# Reshaping a minibinder against ClpA

The target was ClpA, the ATP-binding subunit of the ATP-dependent Clp protease from Actinophytocola.

Target sequence, possibly a single domain: MFNRFTDVARRVVTEAAKQARREVTEEHLLLALLDQEGTTSARLLSEAGVTADKVDAAFRTAERKGGLSDAEAAAMLRELGIDVDEVVAGVERALGKGVLTPPARDRRFGDAAKDVLRGALAQAKSLRDRELGDEHLLLALAAHEGVAGQLLATHGLSYLDVRARLRGRT

Starting binder, 68 residues: SPLSDEEKVLKFADNAAEYGPLLAWHGYSIAMYKLALKDGDEKGIEKNFSAAKEYKRQIEEVAEKLKQ

Structure prediction before any mutation:
Amino acid sequence: MFNRFTDVARRVVTEAAKQARREVTEEHLLLALLDQEGTTSARLLSEAGVTADKVDAAFRTAERKGGLSDAEAAAMLRELGIDVDEVVAGVERALGKGVLTPPARDRRFGDAAKDVLRGALAQAKSLRDRELGDEHLLLALAAHEGVAGQLLATHGLSYLDVRARLRGRT
Amino acid sequence: SPLSDEEKVLKFADNAAEYGPLLAWHGYSIAMYKLALKDGDEKGIEKNFSAAKEYKRQIEEVAEKLKQ
């Protein structure tokens, strides 16, 4: 039954991949979905008050409960007046641009993001849709047990809420 | 035999994840090639030019896969 991604869904996946350093996460997928102005998913998210700042805050809070993250460690160093970026810049000035910061070759979708993609396919099949679209990605994020699903639920976008709003077509 | 629907979805994600690093490594190889030219490093010139050509080939291949 599944035939292809819609253009919007392809953009969500490729934009999420662009934003990741190494692991593409459910956060990257949700943020990419928010960025698709003029789509049904972006409108539902905006109307529910889901913003990029709130998404980031929810994921940073979850990381803090799981211990000190690399981002938190970097922030603590900045509070002590140690600038990680300035150290890198100094080495690059001495040795040449890009010598010490080669791009990561192992960028990949993480397990949570893969589960969301599998879930989106399952949603498209359940609804008998031939294309996997942004709406199926949103349904999958809402259904996925994790930070994104909890955030969406607290904004009135539980799986059932999203399902109901998508049924209301013109 | 053809890929399953799940395999198609996850393969697209794999290609999307690979594309950005390929672009970045191509740029890195060009930068290292230019440094080798400036330094007169003949081995570095050959190595980095060859690497840049191979990354360009891979970029074109992955870009085609992302079109479906």

All structures and binding changes described here were computed predictions, not laboratory measurements.

## Away from the target

The first variant combined L37I in the binder's first helix with E54R in its second. Neither Leu37 nor Glu54 had kept up any contact with the target. The pair was predicted to be harmless but brought no gain. Both new residues also stayed off the interface, and although binder Tyr28 picked up target Thr101, the starting design remained the current lead.

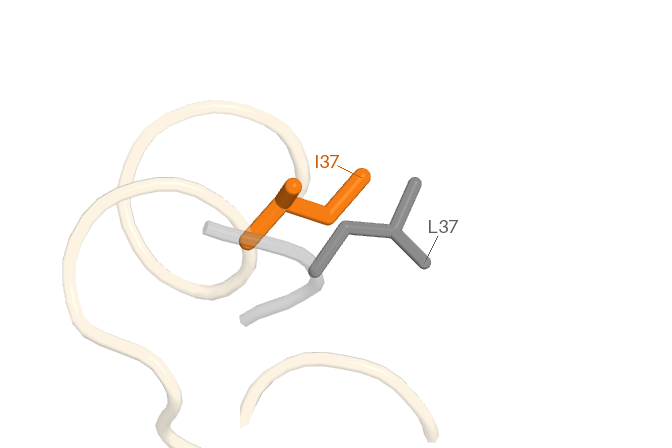
L37I, with the old side chain gray and the new one orange; target residues, blue in the close-ups, are too distant to appear here. Only one of the repeated predictions is pictured each time, with dashes for its possible hydrogen bonds; the description keeps to bonds found in a majority of the models.

## The middle of the first helix

A16T and A17W enlarged two neighbouring binder alanines. Ala16 had rested against target Thr14, and Ala17 against target Arg107, Arg108 and Phe109. Together the replacements were predicted to be severely damaging and were dropped. The binder could no longer be placed reliably on the target. Tryptophan may have been too large for an alanine's space, though the branched threonine could also have contributed.

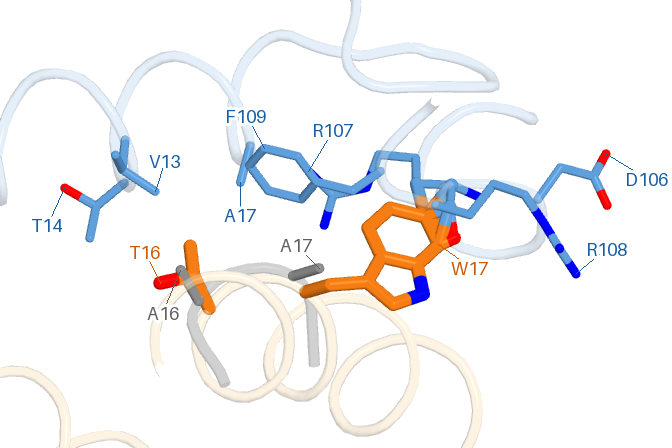
A16T and A17W near target Val13, Thr14 and the stretch from Asp106 to Phe109.

G20A added a methyl group one turn further along, where binder Gly20 had only grazed target Arg107. Predicted affinity rose sharply, and this variant became the current lead. Ala20 nestled against target Ala17, Lys18 and Arg107. Binder Leu23 and Tyr28 gained contacts with target Lys18 and Thr101, respectively, and binder Trp25 hydrogen-bonded to the backbone of target Ala104, while binder Ala17 lost target Arg108. The methyl probably filled a small gap, and may also have steadied the helix, which alanine favors more than glycine does.

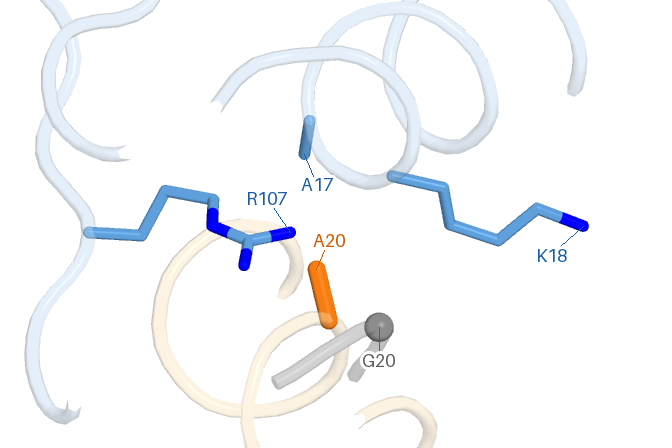
G20A beside target Ala17, Lys18 and Arg107.

## Near the binder's termini

E6F replaced binder Glu6, which had lain against target Arg118 and formed a salt bridge with it. The change was predicted to be very harmful and was not kept. Phe6 still touched Arg118 but could not pair with its charge, and binder Val9 lost target Leu117. A bulky, nonpolar ring may have suited this charged spot poorly and disturbed the packing nearby.

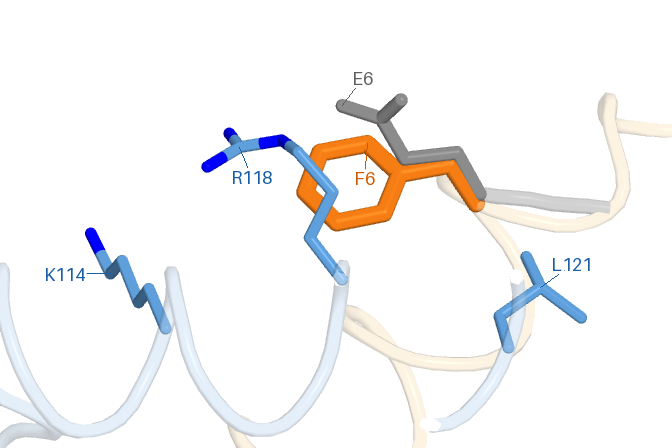
E6F with target Lys114, Arg118 and Leu121.

At the binder's other end, Q68G removed the side chain of Gln68, which had brushed target Arg10. Predicted affinity was essentially unchanged, so the current lead stood. Gly68 made no lasting contact, suggesting that this terminal side chain had contributed little.

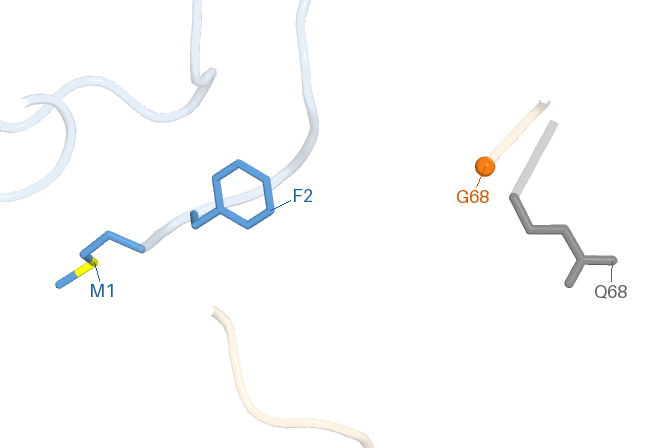
Q68G near target Met1 and Phe2.

## The target loop around Arg107

The next variant paired P21E with S50A. Binder Pro21 had leaned on target Arg107, while Ser50, in the second helix, had no regular partner on the target. The pair was predicted to be advantageous and joined G20A in the current lead. Glu21 lay along target Arg105 and Arg107 and hydrogen-bonded to the backbone of Asp106 and Arg107, although binder Trp25 lost its bond to the backbone of target Pro103. Ala50 stayed off the interface, making Glu21 the likelier cause, but neither replacement was tried alone.

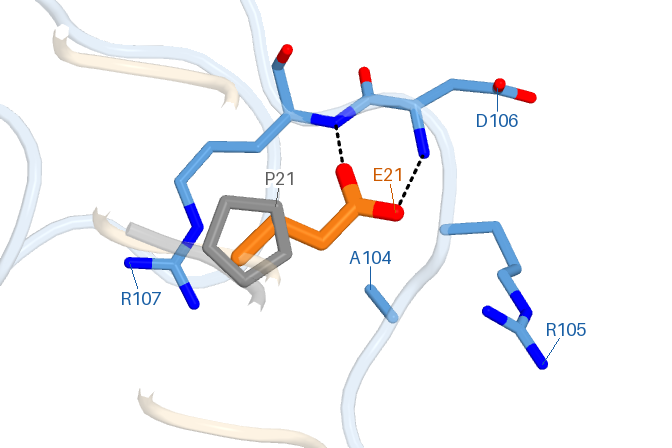
P21E beside the target loop from Ala104 to Arg107.

E21D shortened that loop-binding glutamate, while L66R replaced binder Leu66, whose backbone had hydrogen-bonded to target Arg10. Predicted affinity fell, and neither was kept. Asp21 gained a salt bridge with target Arg107 but lost the bond to Asp106. Arg66 hydrogen-bonded to target Thr14, which now touched binder Tyr19 instead of Phe12 and Ala16. Either the shorter reach or the rearrangement around Thr14 could have been responsible.

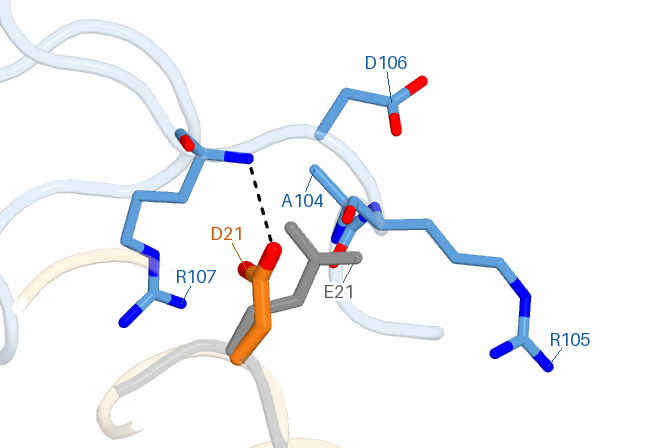
E21D with target Arg105, Asp106 and Arg107.

E21N changed only binder Glu21, with its hydrogen bonds to target Asp106 and Arg107. This was predicted to be harmful, so glutamate stayed. Asn21 still touched target Arg107 but lost Arg105 and the backbone bonds. The loop seemed to favor glutamate's length and its carboxylate, a good partner for backbone NH groups.

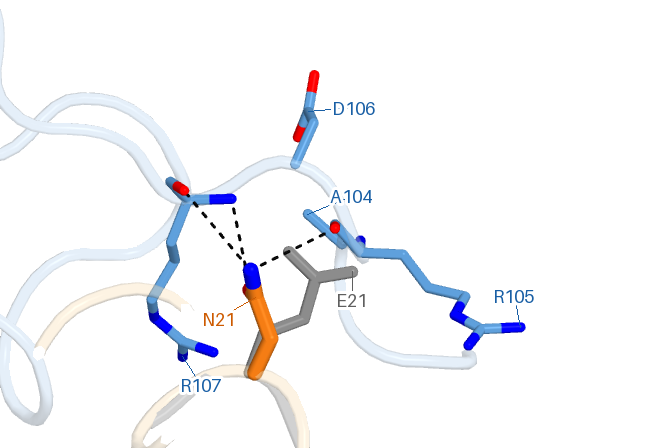
E21N alongside target residues Ala104 to Arg107.

## The target's N-terminus and helices

K8L put a hydrophobic side chain in place of binder Lys8, which had skimmed target Met1 and Phe2. The replacement was predicted to be tolerated, without benefit, and was left out. Leu8 found no consistent partner, probably because it sat at the rim of the interface.

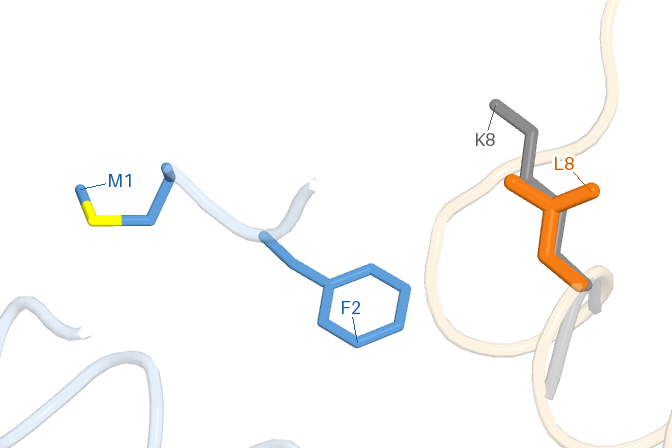
K8L near target Met1 and Phe2.

K8R instead preserved the positive charge of that lightly engaged lysine. Predicted affinity held level, and the current lead kept Lys8. Arg8 made only glancing contact with target Phe2 and Arg4, so charge appeared to matter little here.

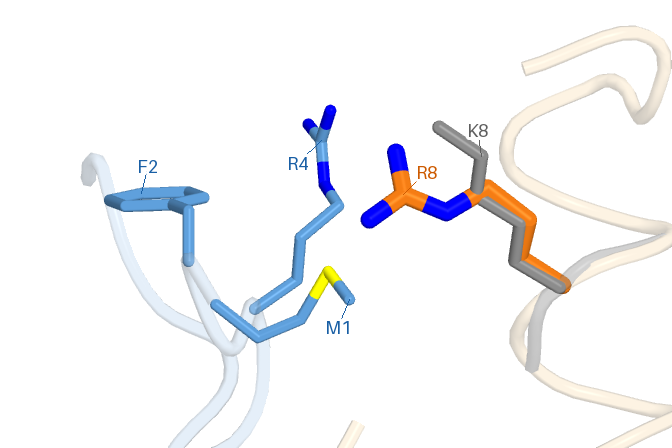
K8R near target Met1, Phe2 and Arg4.

E6D shortened binder Glu6, the salt-bridge partner of target Arg118. It was predicted to be harmless, though it was not adopted. Asp6 only brushed target Arg118 and Leu121, and the salt bridge was gone. That suggested the earlier phenylalanine penalty owed more to bulk or lost polarity than to the missing bridge itself.

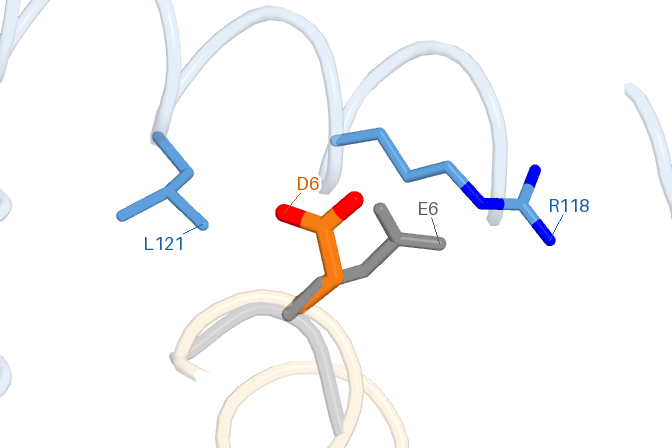
E6D with target Arg118 and Leu121.

L66I exchanged binder Leu66, linked through its backbone to target Arg10, for its isomer. Predicted affinity hardly moved, leaving the current lead in place. Ile66 kept the same hydrogen bond, plausibly because the main chain supplied it.

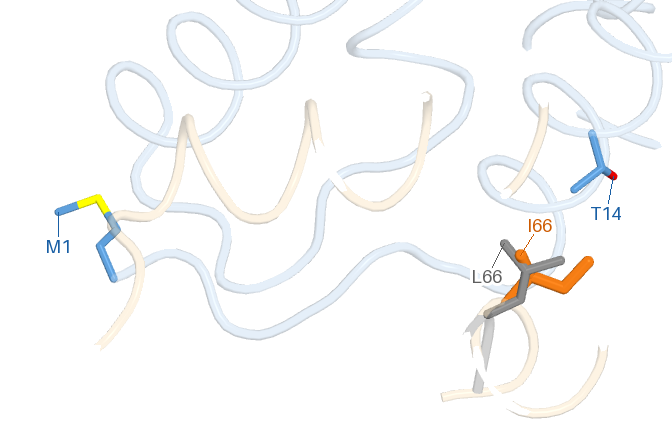
L66I near target Met1 and Thr14.

F12D and L66W came together. Binder Phe12 had sat among target Phe5, Arg10, Val13 and Thr14, while Leu66 had made its backbone bond to Arg10. Predicted affinity fell steeply, and both were discarded. The binder shifted on the target: Asp12 retained only Phe5, and Trp66 touched Arg10 without the hydrogen bond. Binder Val9 and Ala16 also lost target Leu117 and Thr14, respectively. Putting a small charged group in a largely nonpolar pocket was probably costly, though the tryptophan's share could not be separated.

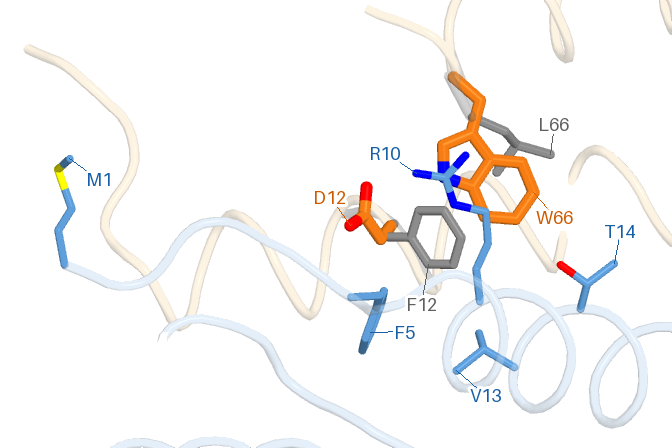
F12D and L66W with target Phe5, Arg10, Val13 and Thr14.

L10M gave a longer, more flexible side chain to binder position 10, where leucine had rested on target Lys114. The change was predicted to be neutral and was not carried forward. Met10 reached both Lys114 and Arg118, and the backbone of binder Lys67 bonded to target Arg10. The contacts did not explain why these additions brought no gain.

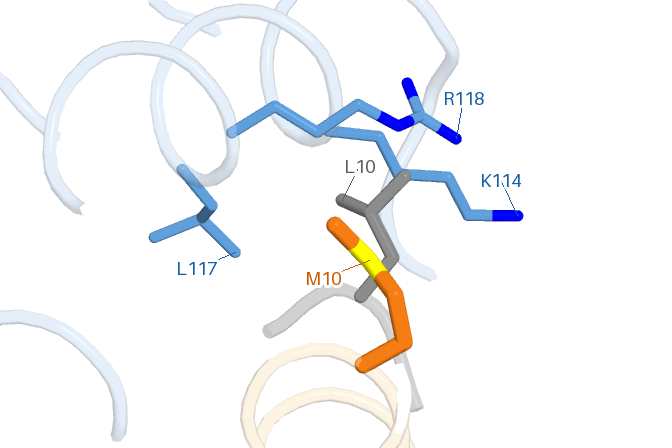
L10M beside target Lys114, Leu117 and Arg118.

## Along the target's long loop

Another variant combined A16M and Y28I. Binder Ala16 had touched target Thr14, and binder Tyr28 had covered target Thr101, Pro102 and Pro103. The combination was predicted to be highly damaging and was set aside. Met16 reached target Val13 and Thr14, while Ile28 met only Leu100 and Pro103. Binder Phe12 lost target Thr14, binder Leu23 lost target Lys18, and binder Glu21 lost its bond to target Asp106. Methionine may have crowded a tight interface, or isoleucine may have been a poor substitute for a flat ring against prolines.

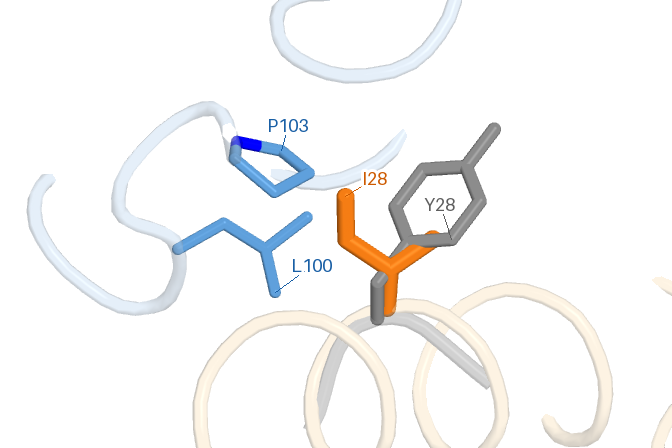
Y28I near target Leu100 and Pro103, with the old binder laid onto the new pose.

L10H and E21R altered binder Leu10, beside target Lys114, and binder Glu21, which had held the target loop from Arg105 to Arg107. The pair was predicted to be harmful, and the current lead stood. His10 kept Lys114 and added a hydrogen bond to its backbone. Arg21 touched only target Asp106, with no backbone bonds, and binder Trp25 lost target Arg105. A positive charge probably sat badly between the loop's arginines, although histidine may have played a part.

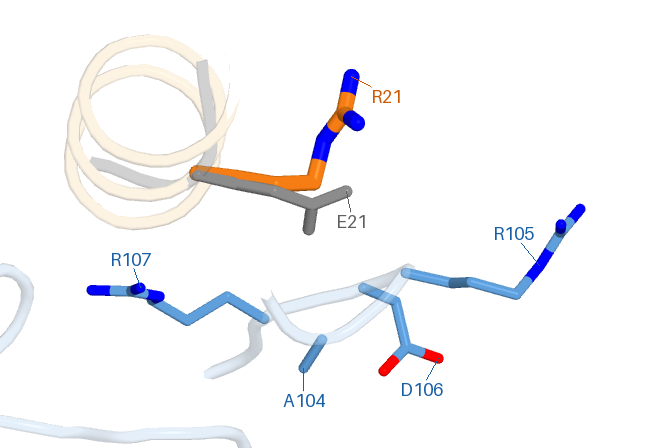
E21R beside target Ala104, Arg105, Asp106 and Arg107.

A31F placed an aromatic ring at binder Ala31, which had made no persistent target contact. It was predicted to be tolerated but no better, and was not kept. Phe31 reached target Leu100, a contact perhaps too peripheral to matter.

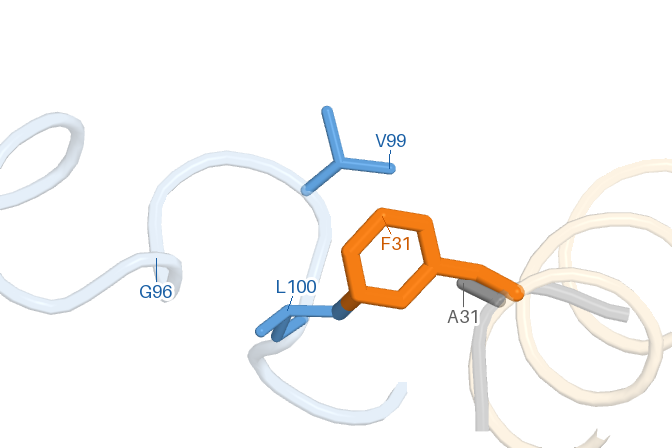
A31F near target Gly96, Val99 and Leu100.

## The whole interface

The best design carried G20A, P21E and S50A. Its interface was confidently modelled, and its predicted binding was far better than that of the starting design.

Final sequence: SPLSDEEKVLKFADNAAEYAELLAWHGYSIAMYKLALKDGDEKGIEKNFAAAKEYKRQIEEVAEKLKQ

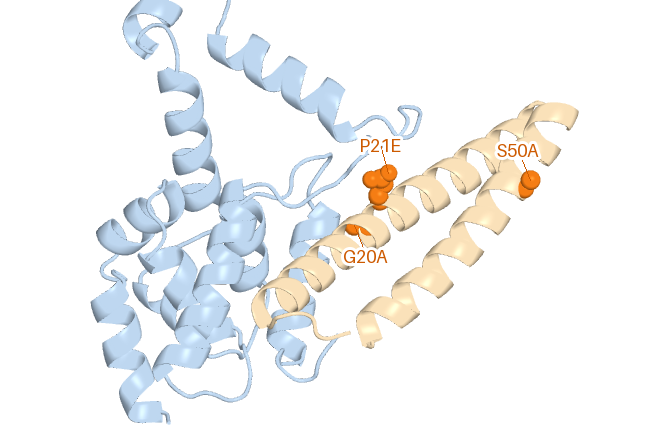
The final complex, with the target pale blue, the binder pale orange and the side chains changed by G20A, P21E and S50A as orange spheres.

The predictions favored a binder whose first helix carried most of the interface. It offered hydrophobic side chains at Val9 and Phe12 to target Phe2, Phe5, Val13, Leu117 and Leu121, flanked by acidic Asp5 and Glu6 facing target Arg4, Lys125 and Arg118. In the middle, alanines at binder positions 13, 16, 17 and 20 allowed a close approach, with the clearest evidence for alanine over glycine at 20. Glutamate was the preferred residue tried at binder position 21, reaching the backbone of target Asp106 and Arg107, while the binder's aromatic Trp25 and Tyr28 covered target Pro102 and Pro103.

The predictions disfavored phenylalanine at binder position 6 and asparagine at 21. Paired replacements also argued, less cleanly, against larger residues at 16 and 17, a charge at 12, aspartate or arginine at 21, and loss of the ring at 28. Extra contacts at the rim brought no predicted gain; what the predictions favored was a snug central fit and an acidic side chain long enough to reach the target loop's backbone.